Student: A tyrosine flanked by a histidine sits in a loop at the site on our target, an exonuclease domain-containing protein from Sphingomonadales.

The target sequence is: MKDILTQTDRRVAILDIEASALGAGSYPIEVGVALVQGGPKPIETGARIIRPTPSWRKSGTWSPASEAVHGLSVETLNQHGHDPGEVYSWLNALLGQHVIVATDAPRYDQDWLDRLIDAAGQEQQFTIYHFEVLTHGFSADQHSHLAYLLRRSPIPHRAAPDALRLATKLMEAQLGYPPRTAPMEPTTSD

The starting minibinder, 63 residues long, is: MKKKRKLTEEEVEEELKEFLPWFNAGMAKIPDDPDSPVARERYEHMMDILKSFLALLKYASEN

Predicted starting complex, target first:
Amino acid sequence: MKDILTQTDRRVAILDIEASALGAGSYPIEVGVALVQGGPKPIETGARIIRPTPSWRKSGTWSPASEAVHGLSVETLNQHGHDPGEVYSWLNALLGQHVIVATDAPRYDQDWLDRLIDAAGQEQQFTIYHFEVLTHGFSADQHSHLAYLLRRSPIPHRAAPDALRLATKLMEAQLGYPPRTAPMEPTTSD
Amino acid sequence: MKKKRKLTEEEVEEELKEFLPWFNAGMAKIPDDPDSPVARERYEHMMDILKSFLALLKYASEN
């Protein structure tokens, strides 16, 4: 029997977006990607924190409860965040061709992606899908294994680690063993 | 076997035949209480998956 979703040569990426708050007035503050490579290659991750626009800071919502979870301050974003245009160009370079981009919260992530794209002054170059379009065909054992893996895995609450968490557990449930992982580029820290 | 870029109409139909029983089973698990926040969230979750599935099938059949 053909596996129709694997008949294409497309890659899969998990996208995660952290935001200033939940709900109205929220804006994106970090994007993270986990890129599933073919064959023996490791899952690669990368992230960008986003410098809020003046408009987002003026009219948007900053939640102290959300900050307590993700650990990013407005000051850090202003000093070290990437311009929205640079962030969106980076996403397009990674995700714009031959990639199925999946997320666990497509309605929320689409809203935040829309704000990023509007700030970049461009149009969306890729569609985001709920990750369960990739897993609905899992066996009952694979579904149970995925649920077990996710339940036991702590949620880091940062975009690249969150994307990597989902990607690695999906692949482990599918393969039966944990995949290898690597950052896309050297990590810089202060 | 060589992988191809596009799904045929027959492959789309096979994906639907695999997806719909799974989707209907998920819908059947939603509590029968339209005012329940849990029931509303589960319904919206299933609708998000359905929208994604139909969009992905269309994309894969055209590209």
């Amino acid at each position: 029997m053909k596996d129709i979703l694997t008949q294409t040569d497309r890659r899969v990426a998990i996208l995660d977006i952290e935001a200033s708050a939940l709900g109205a007035g929220s804006y994106p503050i970090e994007v993270g990607v986990a890129l599933v490579q073919g064959g023996p290659k490791p899952i690669e991750t990368g992230a960008r924190i986003i410098r809020p626009t003046p408009s987002w800071r003026k009219s948007g919502t900053w939640s102290p409860a959300s900050e307590a979870v993700h650990g990013l301050s407005v000051e850090t974003l202003n000093q070290h965040g990437h311009d929205p245009g640079e962030v969106y160009s980076w996403l397009n370079a990674l995700l714009g061709q031959h990639v199925i981009v999946a997320t666990d919260a497509p309605r929320y992530d689409q809203d935040w992606l829309d704000r990023l794209i509007d700030a970049a002054g461009q149009e969306q170059q890729f569609t985001i899908y709920h990750f369960e379009v990739l897993t609905h065909g899992f066996s009952a054992d694979q579904h149970s294994h995925l649920a077990y893996l996710l339940r036991r895995s702590p949620i880091p609450h940062r975009a690249a680690p969150d994307a990597l968490r989902l990607a690695t557990k999906l692949m482990e449930a599918q393969l039966g063993y944990p995949p290898r992982t690597a950052p896309m580029e050297p990590t810089t820290s202060d | 076997m060589k992988k191809k870029r596009k799904l045929t109409e027959e492959e789309v139909e096979e994906e639907l035949k695999e997806f719909l029983p799974w989707f209907n089973a998920g819908m059947a698990k939603i509590p029968d209480d339209p005012d329940s926040p849990v029931a509303r969230e589960r319904y919206e979750h299933m609708m998000d998956i359905l929208k994604s599935f139909l969009a992905l099938l269309k994309y894969a059949s055209e590209n």

How are its mutations judged?

Tutor: Every structure and every change in binding here is computed, not measured. Each round mutates the template, meaning the best binder so far, and only an improvement replaces it.

Student: How should F53V rank against the template?

Tutor: Far below it, by prediction. Phe53, in the binder's second helix, only grazes target Val133 and His136, yet valine leaves no reliable binding pose. Such light contacts don't explain the loss; perhaps the ring supports the binder's own fold.

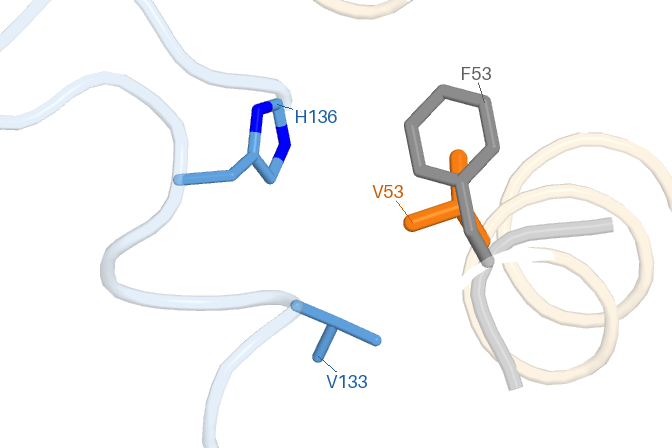
F53V is shown with the old side chain gray, the new one orange, and target Val133 and His136 blue. Only one of the repeated predictions is pictured each time, with dashes for its possible hydrogen bonds; a bond that most other predictions lack is treated as absent in the text.

Student: Does K3E+A55K retain, exceed or fall short of the template's binding?

Tutor: It is predicted to fall far short. Binder loop residue Lys3 brushes target Thr8 and Asp9, while Ala55 in the second helix rests on target Tyr129. The variant has no convincing placement. Lysine may crowd the tyrosine, but either mutation could be responsible.

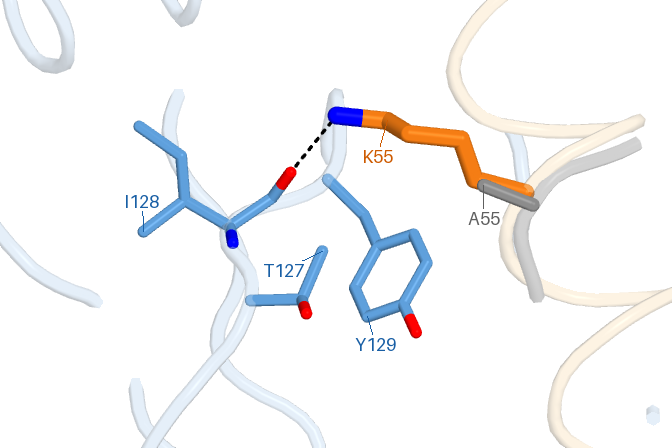
A55K is shown beside target Thr127, Ile128 and Tyr129.

Student: What is the verdict on K4P?

Tutor: Neutral; predicted binding is about flat. This loop lysine skims target Gln7 and Asp9, whereas proline sits against target Arg10 and His98. Binder Arg5 and Leu7 also gain contacts, without evident benefit.

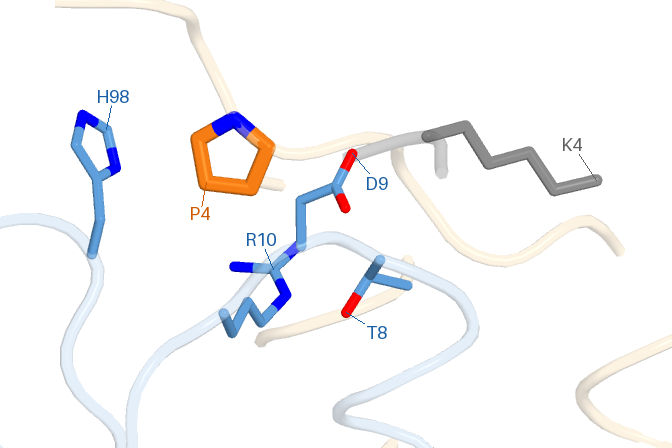
K4P appears near target Asp9, Arg10 and His98, with the old binder laid onto the new pose.

Student: Where does R5E+E44D rank?

Tutor: About level with the template in the predictions. The binder's loop loses a backbone hydrogen bond from position 5 to target Arg10. In the second helix, Asp44 keeps glutamate's salt bridge to target Arg107 and adds packing, so either acid seems able to reach.

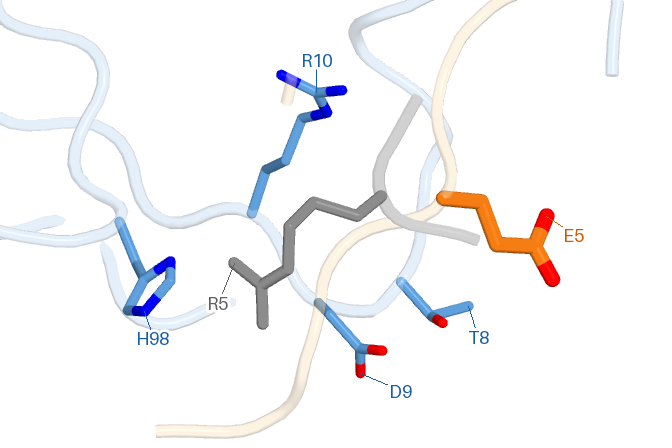
R5E is shown with target Thr8, Asp9, Arg10 and His98.

Student: Does E15Q+E18Q retain the template's binding?

Tutor: It is expected to fall short. Both first-helix glutamates lie at the fringe of target His136. As glutamines they hydrogen-bond to the backbone of target Lys2, and Gln15 also engages target Asp3, Ile4 and Gln7. Added contacts don't explain a decline, though the lost charges might matter.

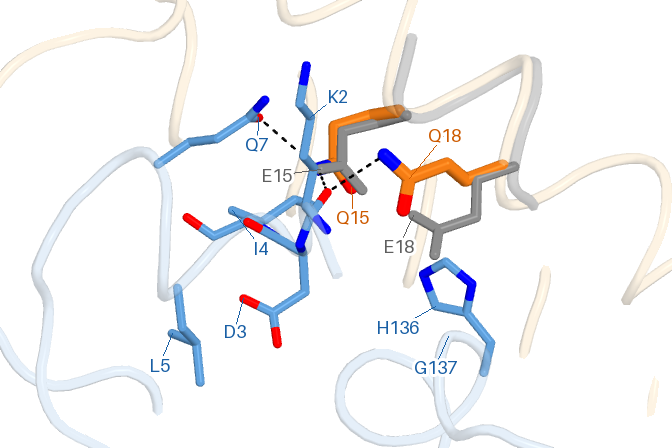
E15Q+E18Q is shown with target Lys2, Asp3, Ile4, Gln7 and His136.

Student: How would you judge I49L?

Tutor: Unfavourable; computed binding goes down. Both side chains reach from the second helix to lie against target His130 and Glu132. With the partners unchanged, isoleucine's particular shape may simply fit better.

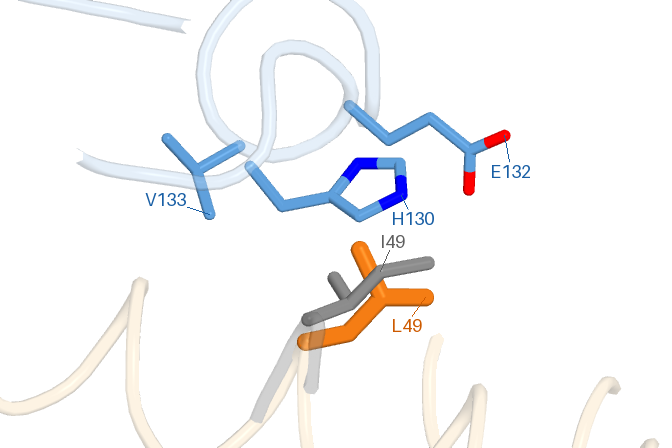
I49L is shown against target His130, Glu132 and Val133.

Student: How does E11D+N63M rank?

Tutor: Below the template, as modelled. Neither acid at first-helix position 11 holds a target contact. At the binder's tail, methionine leans on target Arg10, which asparagine only brushes, but binder Leu56 loses its packing with target Val133. That loss may matter, though it can't be assigned to either mutation.

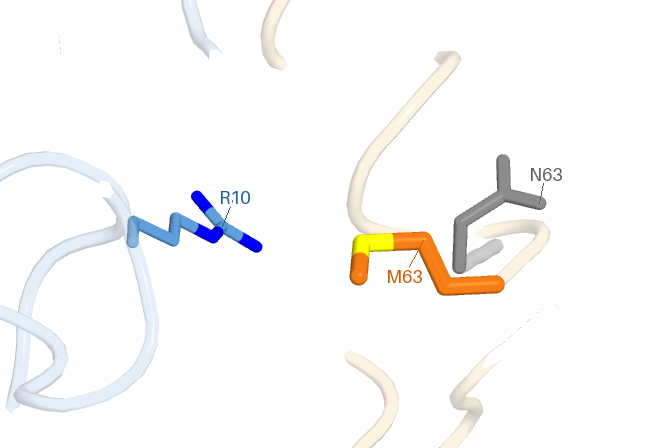
N63M is shown next to target Arg10.

Student: Does K3A exceed, retain or fall short of the template's binding?

Tutor: It is predicted to roughly retain it. Alanine gives up the loop lysine's faint contact with target Thr8 and Asp9, which suggests that this side chain contributes little.

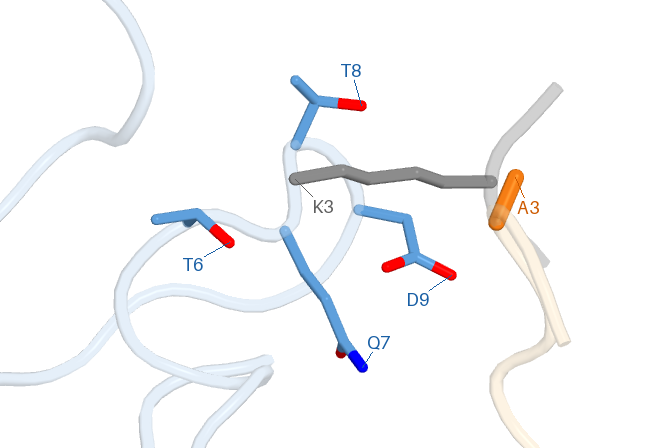
K3A is shown near target Thr6, Gln7, Thr8 and Asp9.

Student: What verdict goes to E18D+Y59R?

Tutor: Very unfavourable; predicted binding drops sharply. Binder Glu18 lightly touches target His136 and Gly137, and Tyr59, late in the second helix, grazes target Arg10 and Tyr129. No dependable pose remains afterwards. An arginine near target Arg10 could be repelled, but the mutations aren't separated.

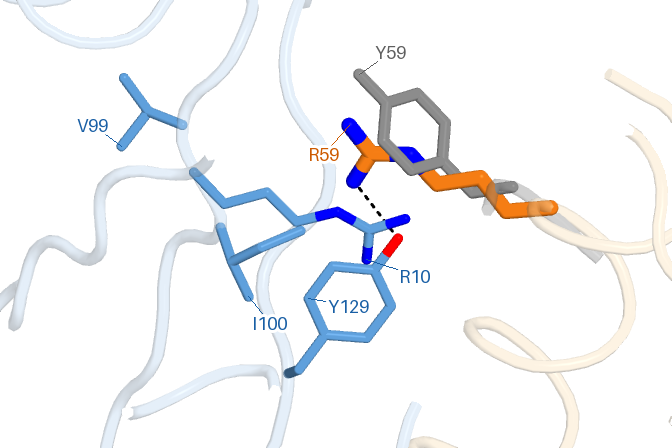
Y59R is shown among target Arg10, Val99, Ile100 and Tyr129.

Student: Where would you place I49T?

Tutor: Below the template in predicted binding. Threonine keeps the contact with target Glu132 but loses His130, and binder Ala55 slips off target Tyr129. New contacts with target Asp3 elsewhere don't compensate. Taken with leucine, this suggests that position 49 needs both isoleucine's nonpolar bulk and its branching.

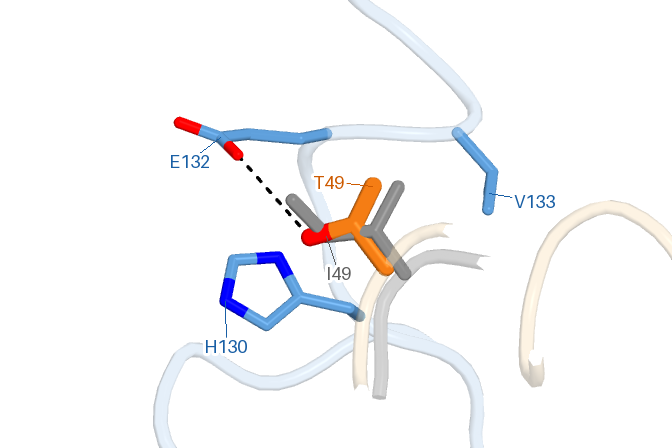
I49T is shown with target His130, Glu132 and Val133.

Student: How does binding with F19Q compare with the template's?

Tutor: It is computed to fall far short. Phe19 in the first helix lies against target His136, and glutamine yields no trustworthy pose. A flexible polar amide probably can't replace the ring's broad packing surface.

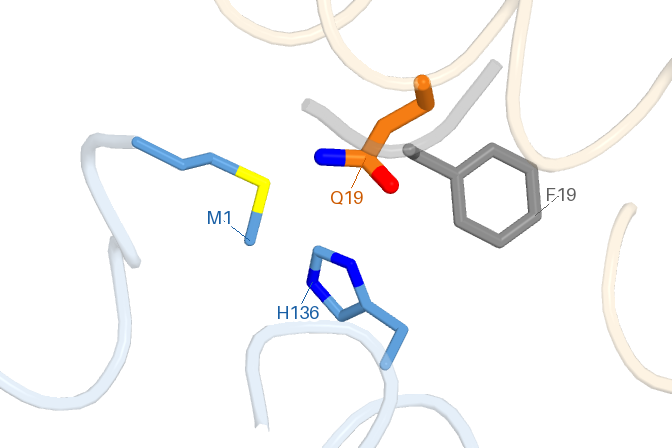
F19Q is shown with target Met1 and His136.

Student: What is your verdict on E11F?

Tutor: Neutral; predicted binding hardly moves. Neither glutamate nor phenylalanine at this first-helix position stays in touch with the target, which may be why the swap is tolerated. Binder Trp22 gains packing with target Glu132, to no clear advantage.

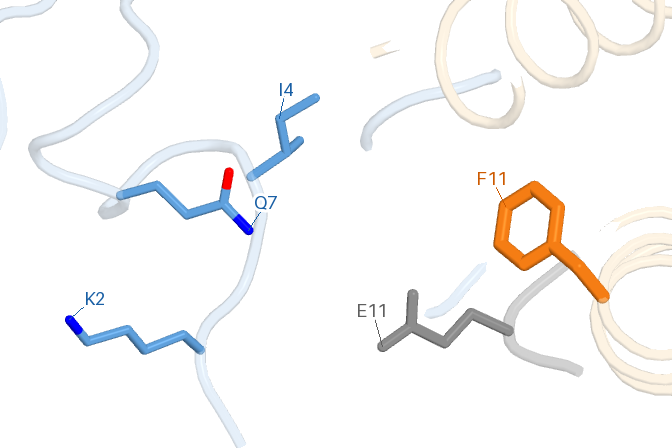
E11F is shown with target Lys2, Ile4 and Gln7.

Student: How should H45N rank against the template?

Tutor: Above it, by prediction, so this becomes the template. In the second helix, histidine rests on target His130 and hydrogen-bonds to target Glu132. Asparagine instead hydrogen-bonds to His130, while binder Trp22 gains packing with target Glu132, and binder Glu44 with target Arg107. The smaller amide may let the helices settle closer to the target.

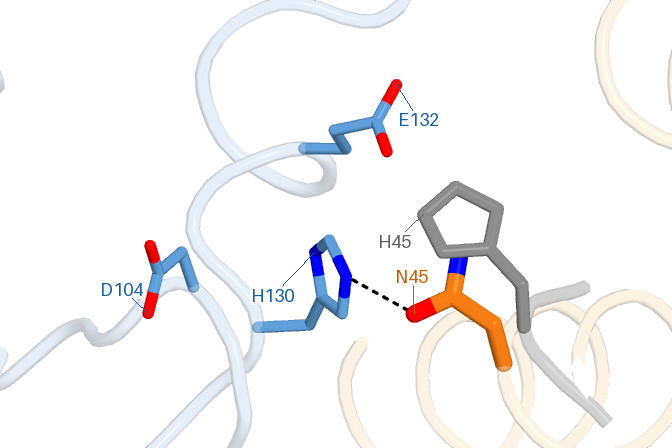
H45N is shown beside target Asp104, His130 and Glu132.

Student: Does K4P+A60L retain, exceed or fall short of that template's binding?

Tutor: It is predicted to exceed it, so both mutations join H45N in the template. Binder Lys4 sits near the like charge of target Arg10; proline removes that clash and nestles against target Asp9, Arg10 and His98. In the second helix, Ala60 has no lasting contact, while leucine reaches target Met1, Ile4 and Arg10. K4P alone is neutral on the earlier template, which hints that leucine's nonpolar packing helps, but neither is isolated on this one.

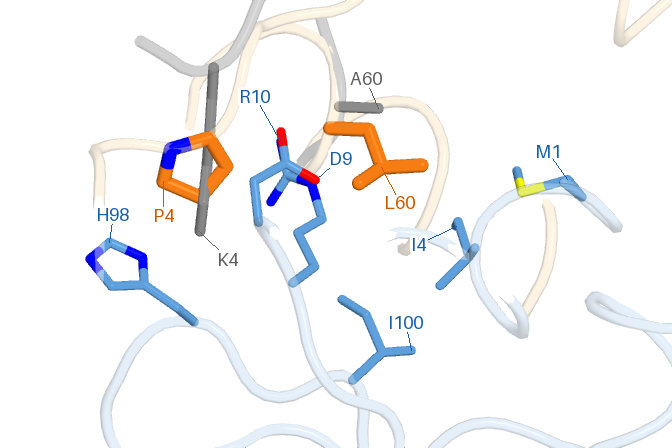
K4P+A60L is shown with target Met1, Ile4, Asp9, Arg10 and His98.

Student: How would you judge F19S+N63F against the new template?

Tutor: Strongly unfavourable; modelled binding plunges. Serine still meets target His136, but offers much less surface than phenylalanine. At the tail, Phe63 loses asparagine's backbone hydrogen bond to target Arg10. Binder Tyr59 and Leu60 also part from target Ile100 and Ile4, respectively. The result echoes F19Q, although N63F may share the blame.

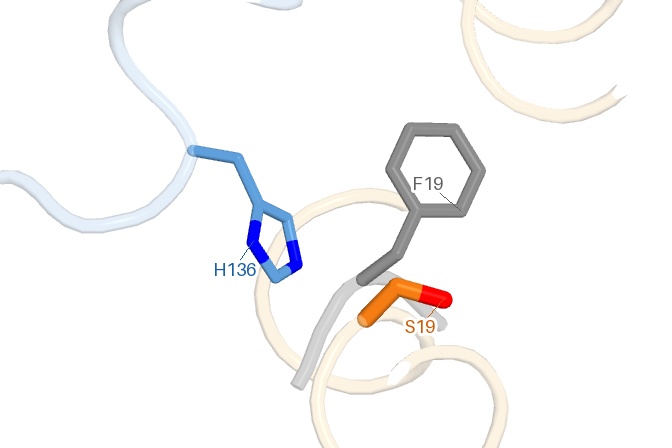
F19S is shown next to target His136.

Student: Where does S52M+L60Q rank?

Tutor: Far below the template in the predictions. Ser52, in the second helix, fits against target Tyr129 and His130 and hydrogen-bonds to the latter's backbone. The variant finds no credible pose. Methionine lacks the hydroxyl and may be too large, while glutamine puts a polar group where binder Leu60 meets target Met1 and Ile4. Either could hurt.

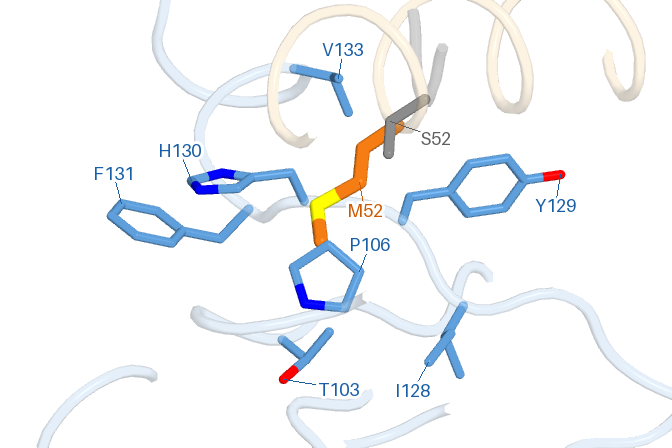
S52M appears near target Pro106, Tyr129 and His130, with the variant laid onto the earlier design's pose.

Student: Does S52Y+L56Y retain the template's binding?

Tutor: It is expected to fall far short. Binder Leu56, a helical turn from Ser52, nestles among target Met1, Ile100, Tyr129 and Val133. With tyrosine at both positions, the binder can't be placed with confidence. The rings plausibly overfill a snug interface, though their separate effects are unknown.

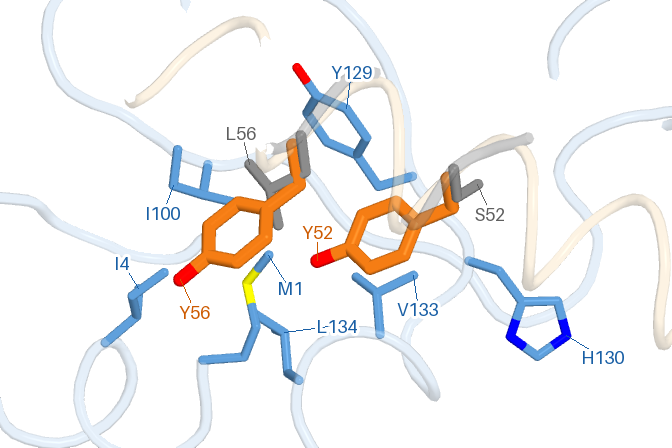
S52Y+L56Y appears near target Ile100, Tyr129, His130 and Val133, with the variant laid onto the earlier design's pose.

Student: Which design is best overall?

Tutor: The one carrying K4P+H45N+A60L, which is predicted to bind far better than the start and has a confidently modelled interface.

Its sequence is: MKKPRKLTEEEVEEELKEFLPWFNAGMAKIPDDPDSPVARERYENMMDILKSFLALLKYLSEN

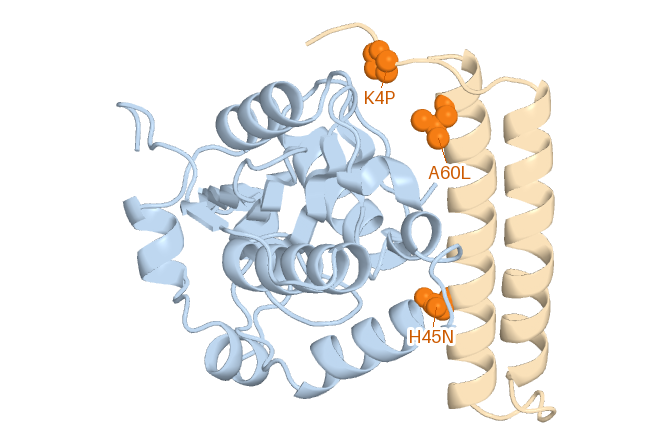
The whole final complex is shown with the target pale blue, the binder pale orange, and the side chains changed by K4P+H45N+A60L as orange spheres.

Student: So what does this target want from a binder?

Tutor: The predictions favour a second helix fitted closely against target Tyr129 and His130. On the binder, that means a small amide at 45, isoleucine at 49, a small hydrogen-bonding serine at 52, and leucines at 56 and 60 facing the nonpolar patch around target Met1. Binder Asp48 pairs with target Arg107, though no round tests it. Phenylalanines are preferred at 19 and 53, beside target His136, and proline at 4, together with Leu60, suits the surface near target Arg10.

The predictions argue against removing those rings or reshaping Ile49. Less certainly, since the evidence comes from paired mutations, they discourage bulky residues at binder positions 52, 55 and 56, and positive charge near target Arg10.